Scientist: The surface this nanobody covers is a helix, with neighboring loops and strands, on an MqsR family type II toxin from Bacillales.

The target's sequence is: MSLEETCKTVLAEMKQLILEGKKHFVRRNRQGKNYLQQLLDMNLTSIDAAWECIVNDLNHTHYHSGPMHDHQDGPGSPLVVWVFKMEINGVIAYIKLKIETNGRGCVCLSFHEDEP

The starting binder, numbered sequentially rather than by an antibody scheme, is: QVQLVESGGALVQPGGSLRLSCAASGFSISSFQMRWYRQAPGKEREWVAGITPDGSGTSYEDSVEGRFTISRDDARNTVYLQMNSLKPEDTAVYYCAAKRRLRRGGSIYYWGQGTQVTVSS

Predicted complex (target, then binder):
């Protein structure tokens, strides 16, 4: 299966999980900004608005990198992350996602303005 | 020439309310995202609330959600912060900021000088 076909398949699964409510947004401070301030930098005012961008607008053409091991999962984990970059409200968003098979579903690890 | 001036800060008792105003001059707020920040003694300045340029969306820091309301009146070139159910931990200097994104990254930020809010019994 090509990388493109794998990416399309993974995105379809991610979107299905999100629509089923099997989703988790990591509320992480970054560079002195809380998660809502990071979203507000892209004129998004809620976590739900971020999920809507993923479900409605994200596709394989936004692929940037992955699949790759997330360092925080520890060695030997089969879990992988995917990174996407997509224009939202005139700003390029950096979006990092993974699928967790044990109850959290689609996990958004990062959703913020891409750094130059 | 560009100026943001906050007003409405006062001493209030816990459970009280205040309305802060931020009047802009030298530019129109209509193309700007407007924000409130606050800085308590010995702490770093923190984001409190934001409102989109068209007023269609608002966002609040978790500790003020449900108690504070940001609004804008572009015709009067003014942004407001309605603060209800005030707590001692809300004591801070409150700053208004105007943010507009530049092409190729980065943002213009304009800042006010601040207004003191003190919540004490």
């Amino acid at each position: 299966m090509s990388l493109e076909e794998t990416c399309k398949t993974v995105l379809a699964e991610m979107k299905q999980l999100i629509l089923e409510g099997k989703k988790h947004f990591v509320r992480r401070n970054r560079q002195g900004k809380n998660y809502l301030q990071q979203l507000l930098d892209m004129n998004l005012t809620s976590i739900d608005a971020a999920w809507e961008c993923i479900v409605n607008d994200l596709n394989h053409t936004h692929y940037h990198s992955g699949p790759m091991h997330d360092h925080q999962d520890g060695p030997g984990s089969p879990l992988v992350v995917w990174v996407f970059k997509m224009e939202i409200n005139g700003v390029i968003a950096y979006i990092k996602l993974k699928i967790e098979t044990n109850g959290r579903g689609c996990v958004c690890l990062s959703f913020h303005e891409d750094e130059p | 020439q560009v100026q943001l001036v906050e007003s409405g800060g006062a001493l209030v008792q816990p459970g009280g309310s205040l309305r802060l105003s931020c009047a802009a001059s030298g530019f129109s707020i209509s193309s700007f995202q407007m924000r409130w920040y606050r800085q308590a003694p010995g702490k770093e300045r923190e984001w409190v609330a934001g409102i989109t340029p068209d007023g269609s969306g608002t966002s609040y820091e978790d500790s003020v959600e449900g108690r504070f309301t940001i609004s804008r009146d572009d015709a009067r070139n003014t942004v407001y912060l309605q603060m209800n159910s005030l707590k001692p931990e809300d004591t801070a200097v409150y700053y208004c900021a105007a943010k507009r994104r530049l092409r190729r990254g980065g943002s213009i930020y304009y800042w006010g000088q601040g207004t003191q809010v003190t919540v004490s019994s």

Colleague: The binder's Gln33 and Arg35 in CDR1 and framework Trp47 surround target Leu40 on that helix. Binder Ser59 in CDR2 meets target Thr45, and Arg101 in CDR3 reaches target Val91. Every structure and outcome here comes from computation, not an assay.

Scientist: True or false: arginine in place of Ser59 is predicted to favor binding.

Colleague: False; it strongly disfavors it. Serine rests against target Thr45, while the arginine candidate has no reliable pose. A long, charged side chain may not fit there.

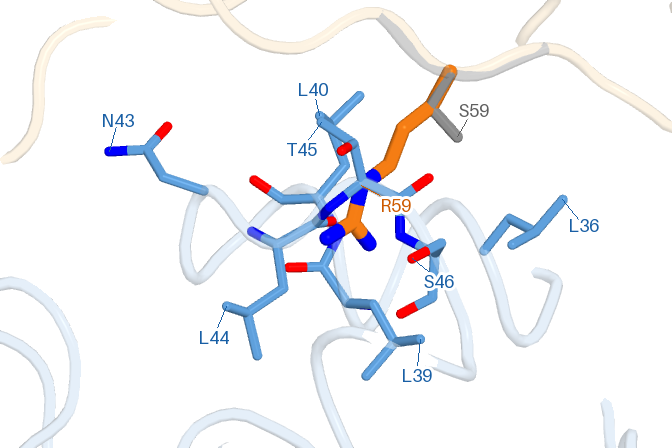
Arginine (orange) in place of Ser59 (gray), overlaid on the earlier pose near target Leu40 and Thr45 (blue). Only one of the repeated predictions is pictured each time, with dashes for its possible hydrogen bonds; the description keeps to bonds found in a majority of the models.

Scientist: Is isoleucine in place of Gly57 expected to bind worse?

Colleague: Yes, far worse. This CDR2 glycine only grazes target Thr45, and with isoleucine the binder cannot be confidently placed. So slight a contact doesn't explain the loss.

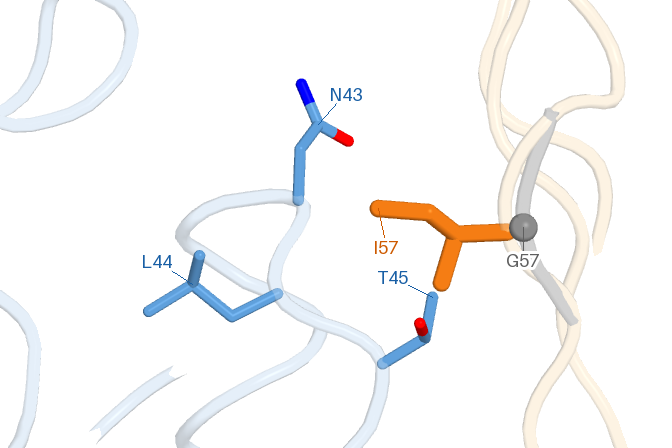
Isoleucine in place of Gly57, overlaid on the earlier pose near target Asn43 and Thr45.

Scientist: What happens with asparagine in place of Thr52?

Colleague: Predicted binding increases, making this the best design so far. In CDR2, threonine merely brushes target Asn43 and Thr45. Asparagine lies against Asn43 and hydrogen-bonds to its backbone, probably because the amide reaches farther. Binder Arg101 also gains a hydrogen bond to target Asp41's backbone.

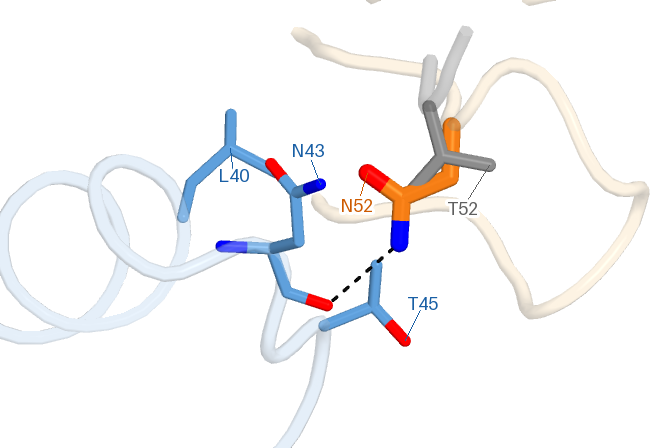
Asparagine in place of Thr52, with target Leu40, Asn43 and Thr45.

Scientist: True or false: on that design, isoleucine in place of Gln33 favors binding.

Colleague: False; predicted binding falls sharply, with no dependable pose. Glutamine touches target Leu40 and hydrogen-bonds to its backbone and to target Asn43. Isoleucine's side chain can make neither bond, which may matter in this arrangement.

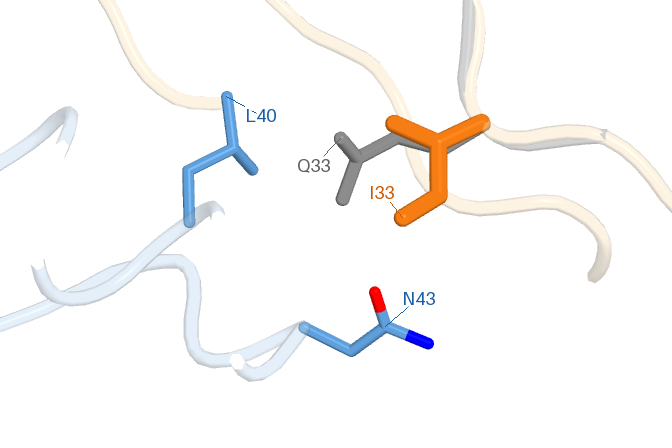
Isoleucine in place of Gln33, overlaid on the earlier pose near target Leu40 and Asn43.

Scientist: Does a candidate with tyrosine in place of Arg35 and leucine in place of Gly57 bind worse?

Colleague: Yes, far worse in the prediction. Leucine contacts target Asn43 and Thr45. Tyrosine meets target Gln37 but trades arginine's salt bridge with target Asp41 for a hydrogen bond. Binder positions 33, 35 and 47 all stop packing against target Leu40. Either edit could be responsible.

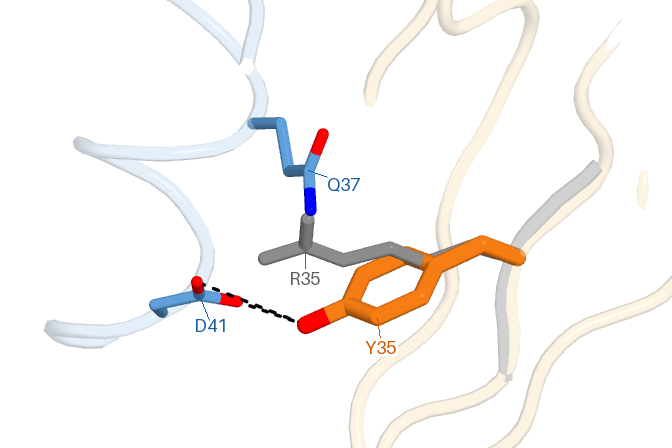
Tyrosine in place of Arg35 near target Gln37 and Asp41, with the old binder overlaid on the new pose.

Scientist: What about leucine in place of Gln33, with threonine in place of Asn52?

Colleague: Predicted binding decreases greatly, and the pose is uncertain. Both amides that hydrogen-bond to target Asn43 disappear, though their contributions can't be separated.

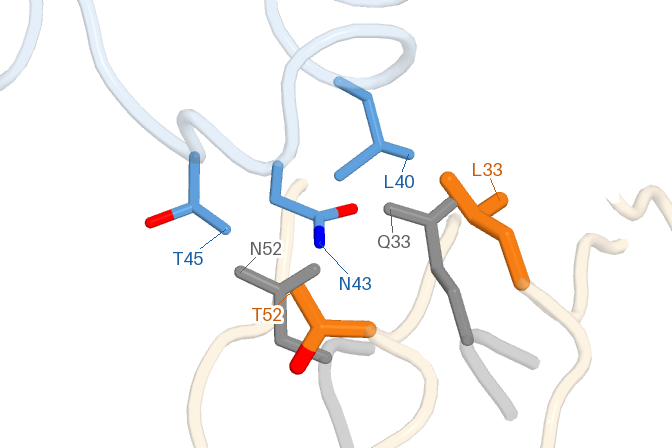
Leucine in place of Gln33 and threonine in place of Asn52, with target Leu40 and Asn43.

Scientist: True or false: serine in place of Arg35, with leucine in place of Arg101, favors binding.

Colleague: False; the prediction is much worse, without a settled pose. The arginines form salt bridges with target Asp41 and Glu113, respectively, so losing both charges plausibly hurts.

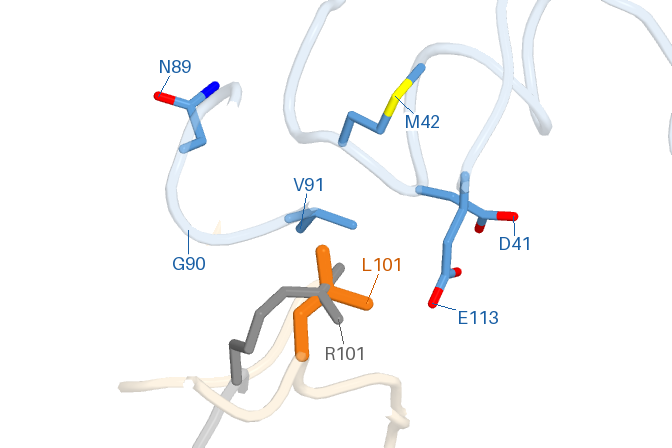
Leucine in place of Arg101, with target Asp41, Val91 and Glu113.

Scientist: Is threonine in place of Ser56, with glutamine in place of Gly57, expected to bind worse?

Colleague: Yes, much worse, and no clear pose emerges. Both original CDR2 residues only skim target Thr45, so lost contacts offer little explanation.

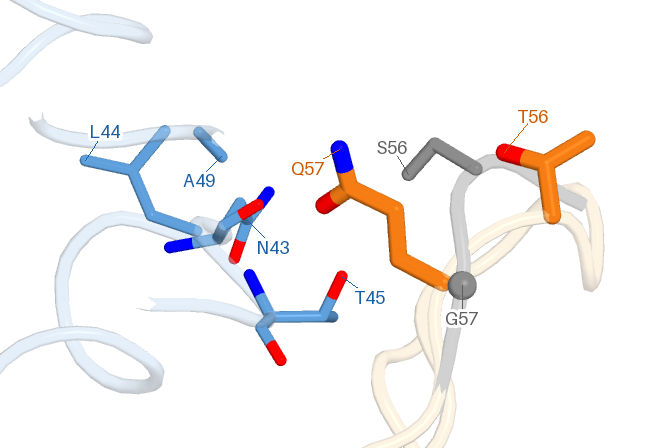
Threonine in place of Ser56 and glutamine in place of Gly57, overlaid on the earlier pose near target Thr45.

Scientist: What does isoleucine in place of Thr58 do?

Colleague: Predicted binding decreases. Either CDR2 side chain scarcely reaches target Thr45, leaving the cause unclear.

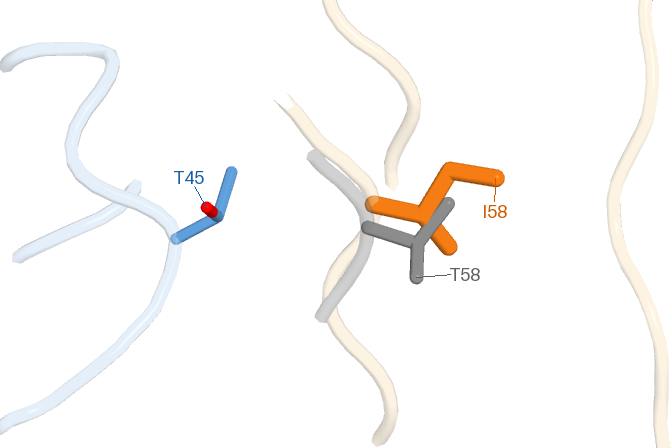
Isoleucine in place of Thr58, with target Thr45.

Scientist: True or false: asparagine in place of Gln33 favors binding.

Colleague: False; modelled binding drops steeply, with no trustworthy pose. The amide remains, but one carbon shorter it may miss glutamine's hydrogen bonds to target Leu40 and Asn43.

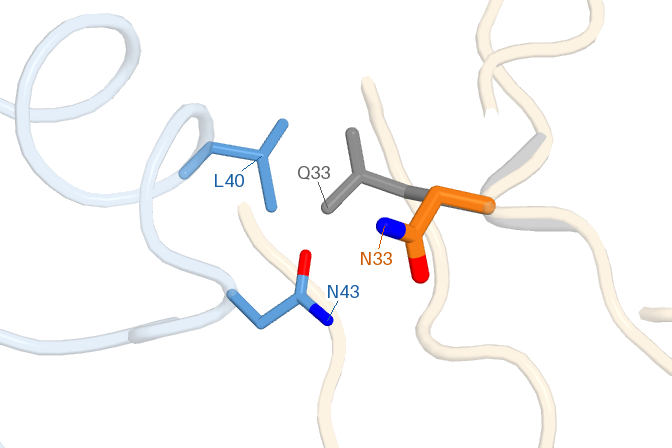
Asparagine in place of Gln33, overlaid on the earlier pose near target Leu40 and Asn43.

Scientist: Is leucine in place of Gly57, alone, expected to bind worse?

Colleague: No, better, and it joins Asn52 in the best design so far. Leucine covers target Asn43 and Thr45, where glycine offers almost nothing. The pose shifts: binder Gln33 now hydrogen-bonds to target Asp41 instead, binder Arg35 moves from target Leu40 to Gln37, and framework Glu44 bonds to target Gln31's backbone. This implicates the tyrosine in the earlier paired loss.

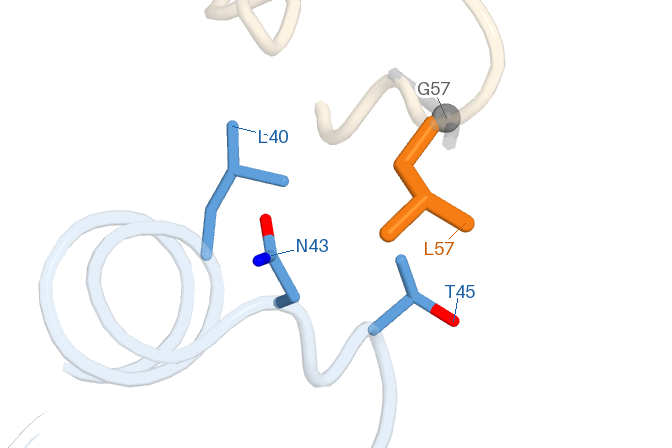
Leucine in place of Gly57 near target Asn43 and Thr45, with the old binder overlaid on the new pose.

Scientist: What happens with phenylalanine in place of Asn52?

Colleague: Predicted binding decreases sharply, and placement becomes unreliable. Asparagine now only brushes target Asn43, so crowding by the ring seems likelier than a lost bond.

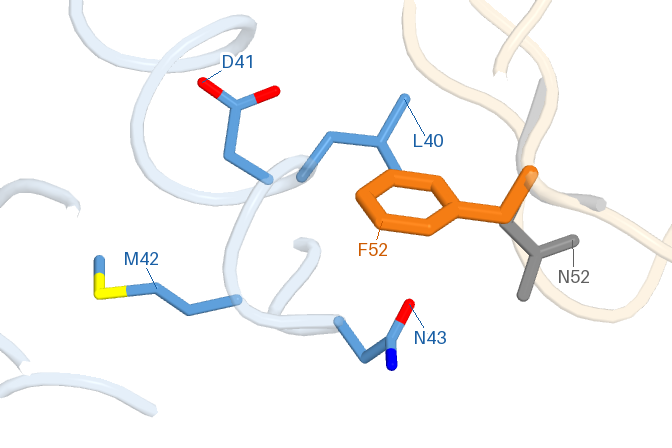
Phenylalanine in place of Asn52, overlaid on the earlier pose near target Asp41 and Asn43.

Scientist: True or false: serine in place of Leu102 favors binding.

Colleague: False; predicted binding is about unchanged, so leucine stays. Neither CDR3 residue contacts the target consistently. Binder Lys99 gains contact with target Asp41, while binder Arg101 leaves target Val91.

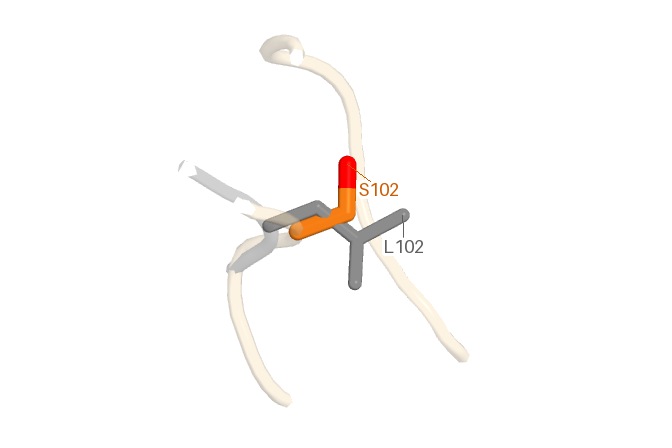
Serine in place of Leu102, with no target residue close enough to draw.

Scientist: In the shifted pose, is arginine in place of Ser59 expected to bind worse?

Colleague: Yes, far worse again, with no convincing pose. Serine now sits against target Leu40. Losses in both settings suggest limited room.

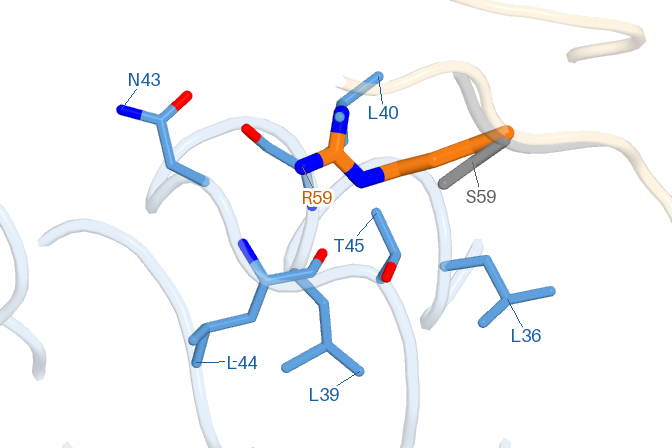
Arginine in place of Ser59, overlaid on the earlier pose near target Leu36 and Leu40.

Scientist: What happens with lysine in place of Ser107?

Colleague: Predicted binding stays roughly put, so serine remains. This CDR3 serine hardly reaches target Glu113, whereas lysine forms salt bridges with target Glu113 and Glu115. The cost of shedding water may offset them.

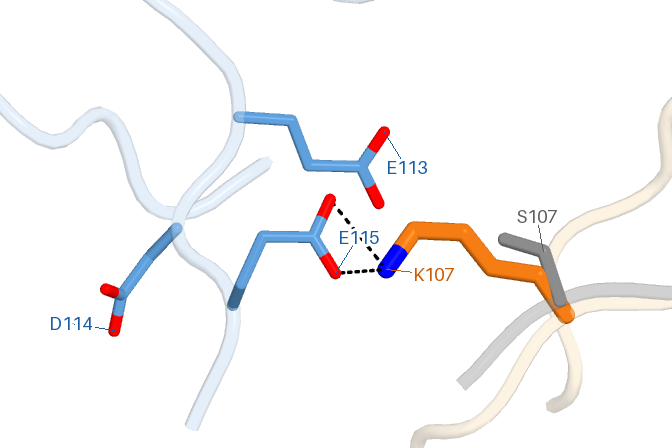
Lysine in place of Ser107, with target Glu113 and Glu115.

Scientist: True or false: serine in place of Leu57 favors binding.

Colleague: False; computed binding is far weaker and the pose unresolved. Serine is probably too small to replace leucine's packing against target Asn43 and Thr45.

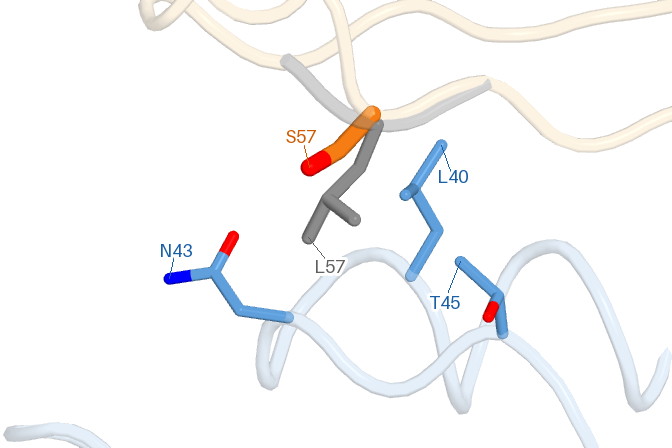
Serine in place of Leu57, overlaid on the earlier pose near target Asn43 and Thr45.

Scientist: Is tryptophan in place of Gln33, with lysine in place of Arg35, expected to bind worse?

Colleague: No, about equally, and neither is kept. Lysine preserves arginine's contact with target Gln37 and salt bridge with target Asp41. Tryptophan lies against target Leu40 and Asp41, exchanging glutamine's hydrogen bond to Asp41 for one to Leu40's backbone.

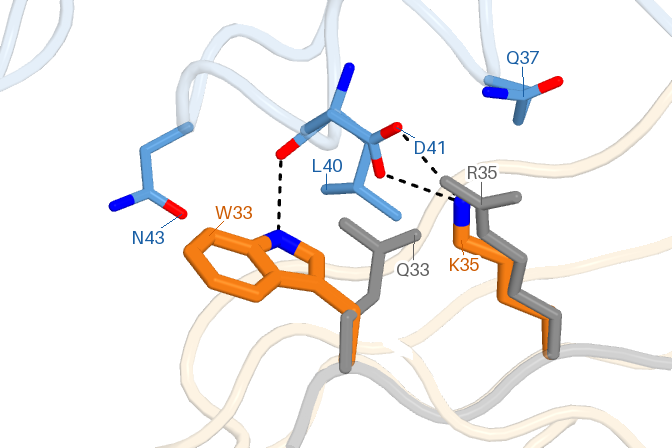
Tryptophan in place of Gln33 and lysine in place of Arg35, with target Gln37, Leu40 and Asp41.

Scientist: What does asparagine in place of Arg101 do?

Colleague: Predicted binding decreases greatly, leaving no credible pose. Arginine spans the target's Asp41 backbone, Val91 and Glu113. Asparagine probably lacks the necessary reach and charge.

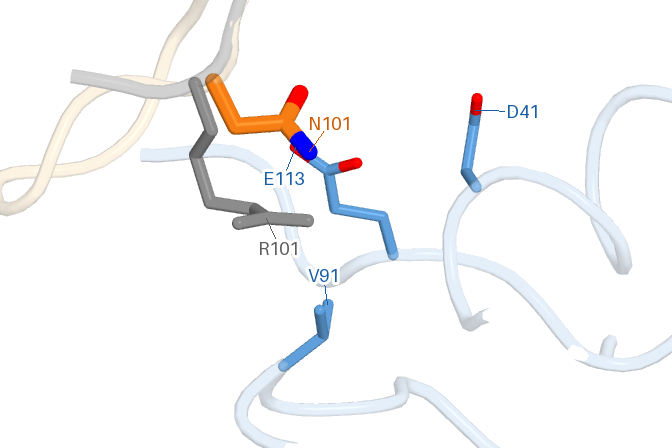
Asparagine in place of Arg101, overlaid on the earlier pose near target Asp41, Val91 and Glu113.

Scientist: True or false: isoleucine in place of Gln33, with aspartate in place of Tyr109, favors binding.

Colleague: True, as predicted, and both are kept. Isoleucine rests on target Asp41 without glutamine's hydrogen bond, while CDR3 position 109 makes no consistent contact before or after. Binder Arg103 gains a salt bridge with target Glu87 and a backbone hydrogen bond with target Ile92. Binder Arg101 gives up target Glu113 and bonds to target Asn89's backbone. CDR3 may be resettling, but neither edit can take sole credit.

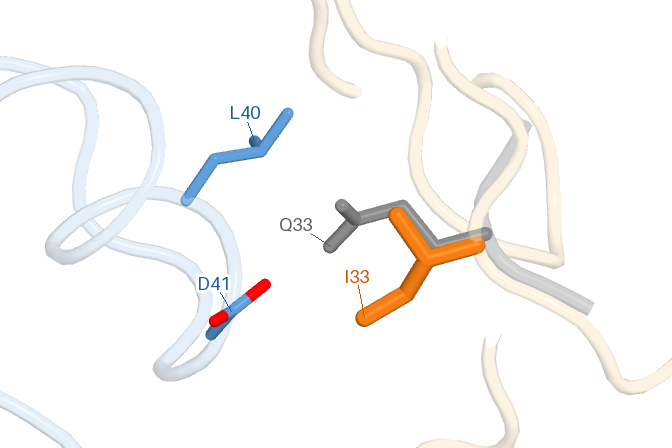
Isoleucine in place of Gln33, with target Leu40 and Asp41.

Scientist: Which design is best overall?

Colleague: That candidate, carrying Ile33, Asn52, Leu57 and Asp109. It has a confidently modelled interface and is predicted to bind far better than the start.

Its sequence is: QVQLVESGGALVQPGGSLRLSCAASGFSISSFIMRWYRQAPGKEREWVAGINPDGSLTSYEDSVEGRFTISRDDARNTVYLQMNSLKPEDTAVYYCAAKRRLRRGGSIDYWGQGTQVTVSS

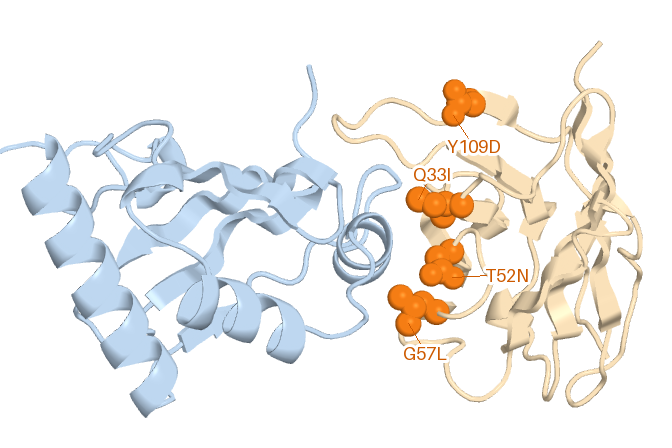
The final complex, with the target pale blue, the binder pale orange and changed side chains as orange spheres.

Scientist: So what does this target want from a binder?

Colleague: The predictions favor positive side chains facing its acidic residues: binder Arg35, or perhaps lysine, at target Asp41, and binder Lys99, Arg103 and Arg104 at target Glu113, Glu87 and Asp114. Binder Arg101 supplies the reach to link the target's helix and neighboring loop. Extra salt bridges don't automatically help.

They also favor binder Trp47 against the helix, a compact amide at 52, little serine at 59, and leucine at 57 over target Asn43 and Thr45. Binder position 33 depends on context: glutamine suits the earlier pose, while isoleucine appears in an improvement only alongside Leu57 and Asp109.

In the binder, they argue against tyrosine at 35, phenylalanine at 52, isoleucine or serine at 57, isoleucine at 58, arginine at 59, and a short, neutral side chain at 101.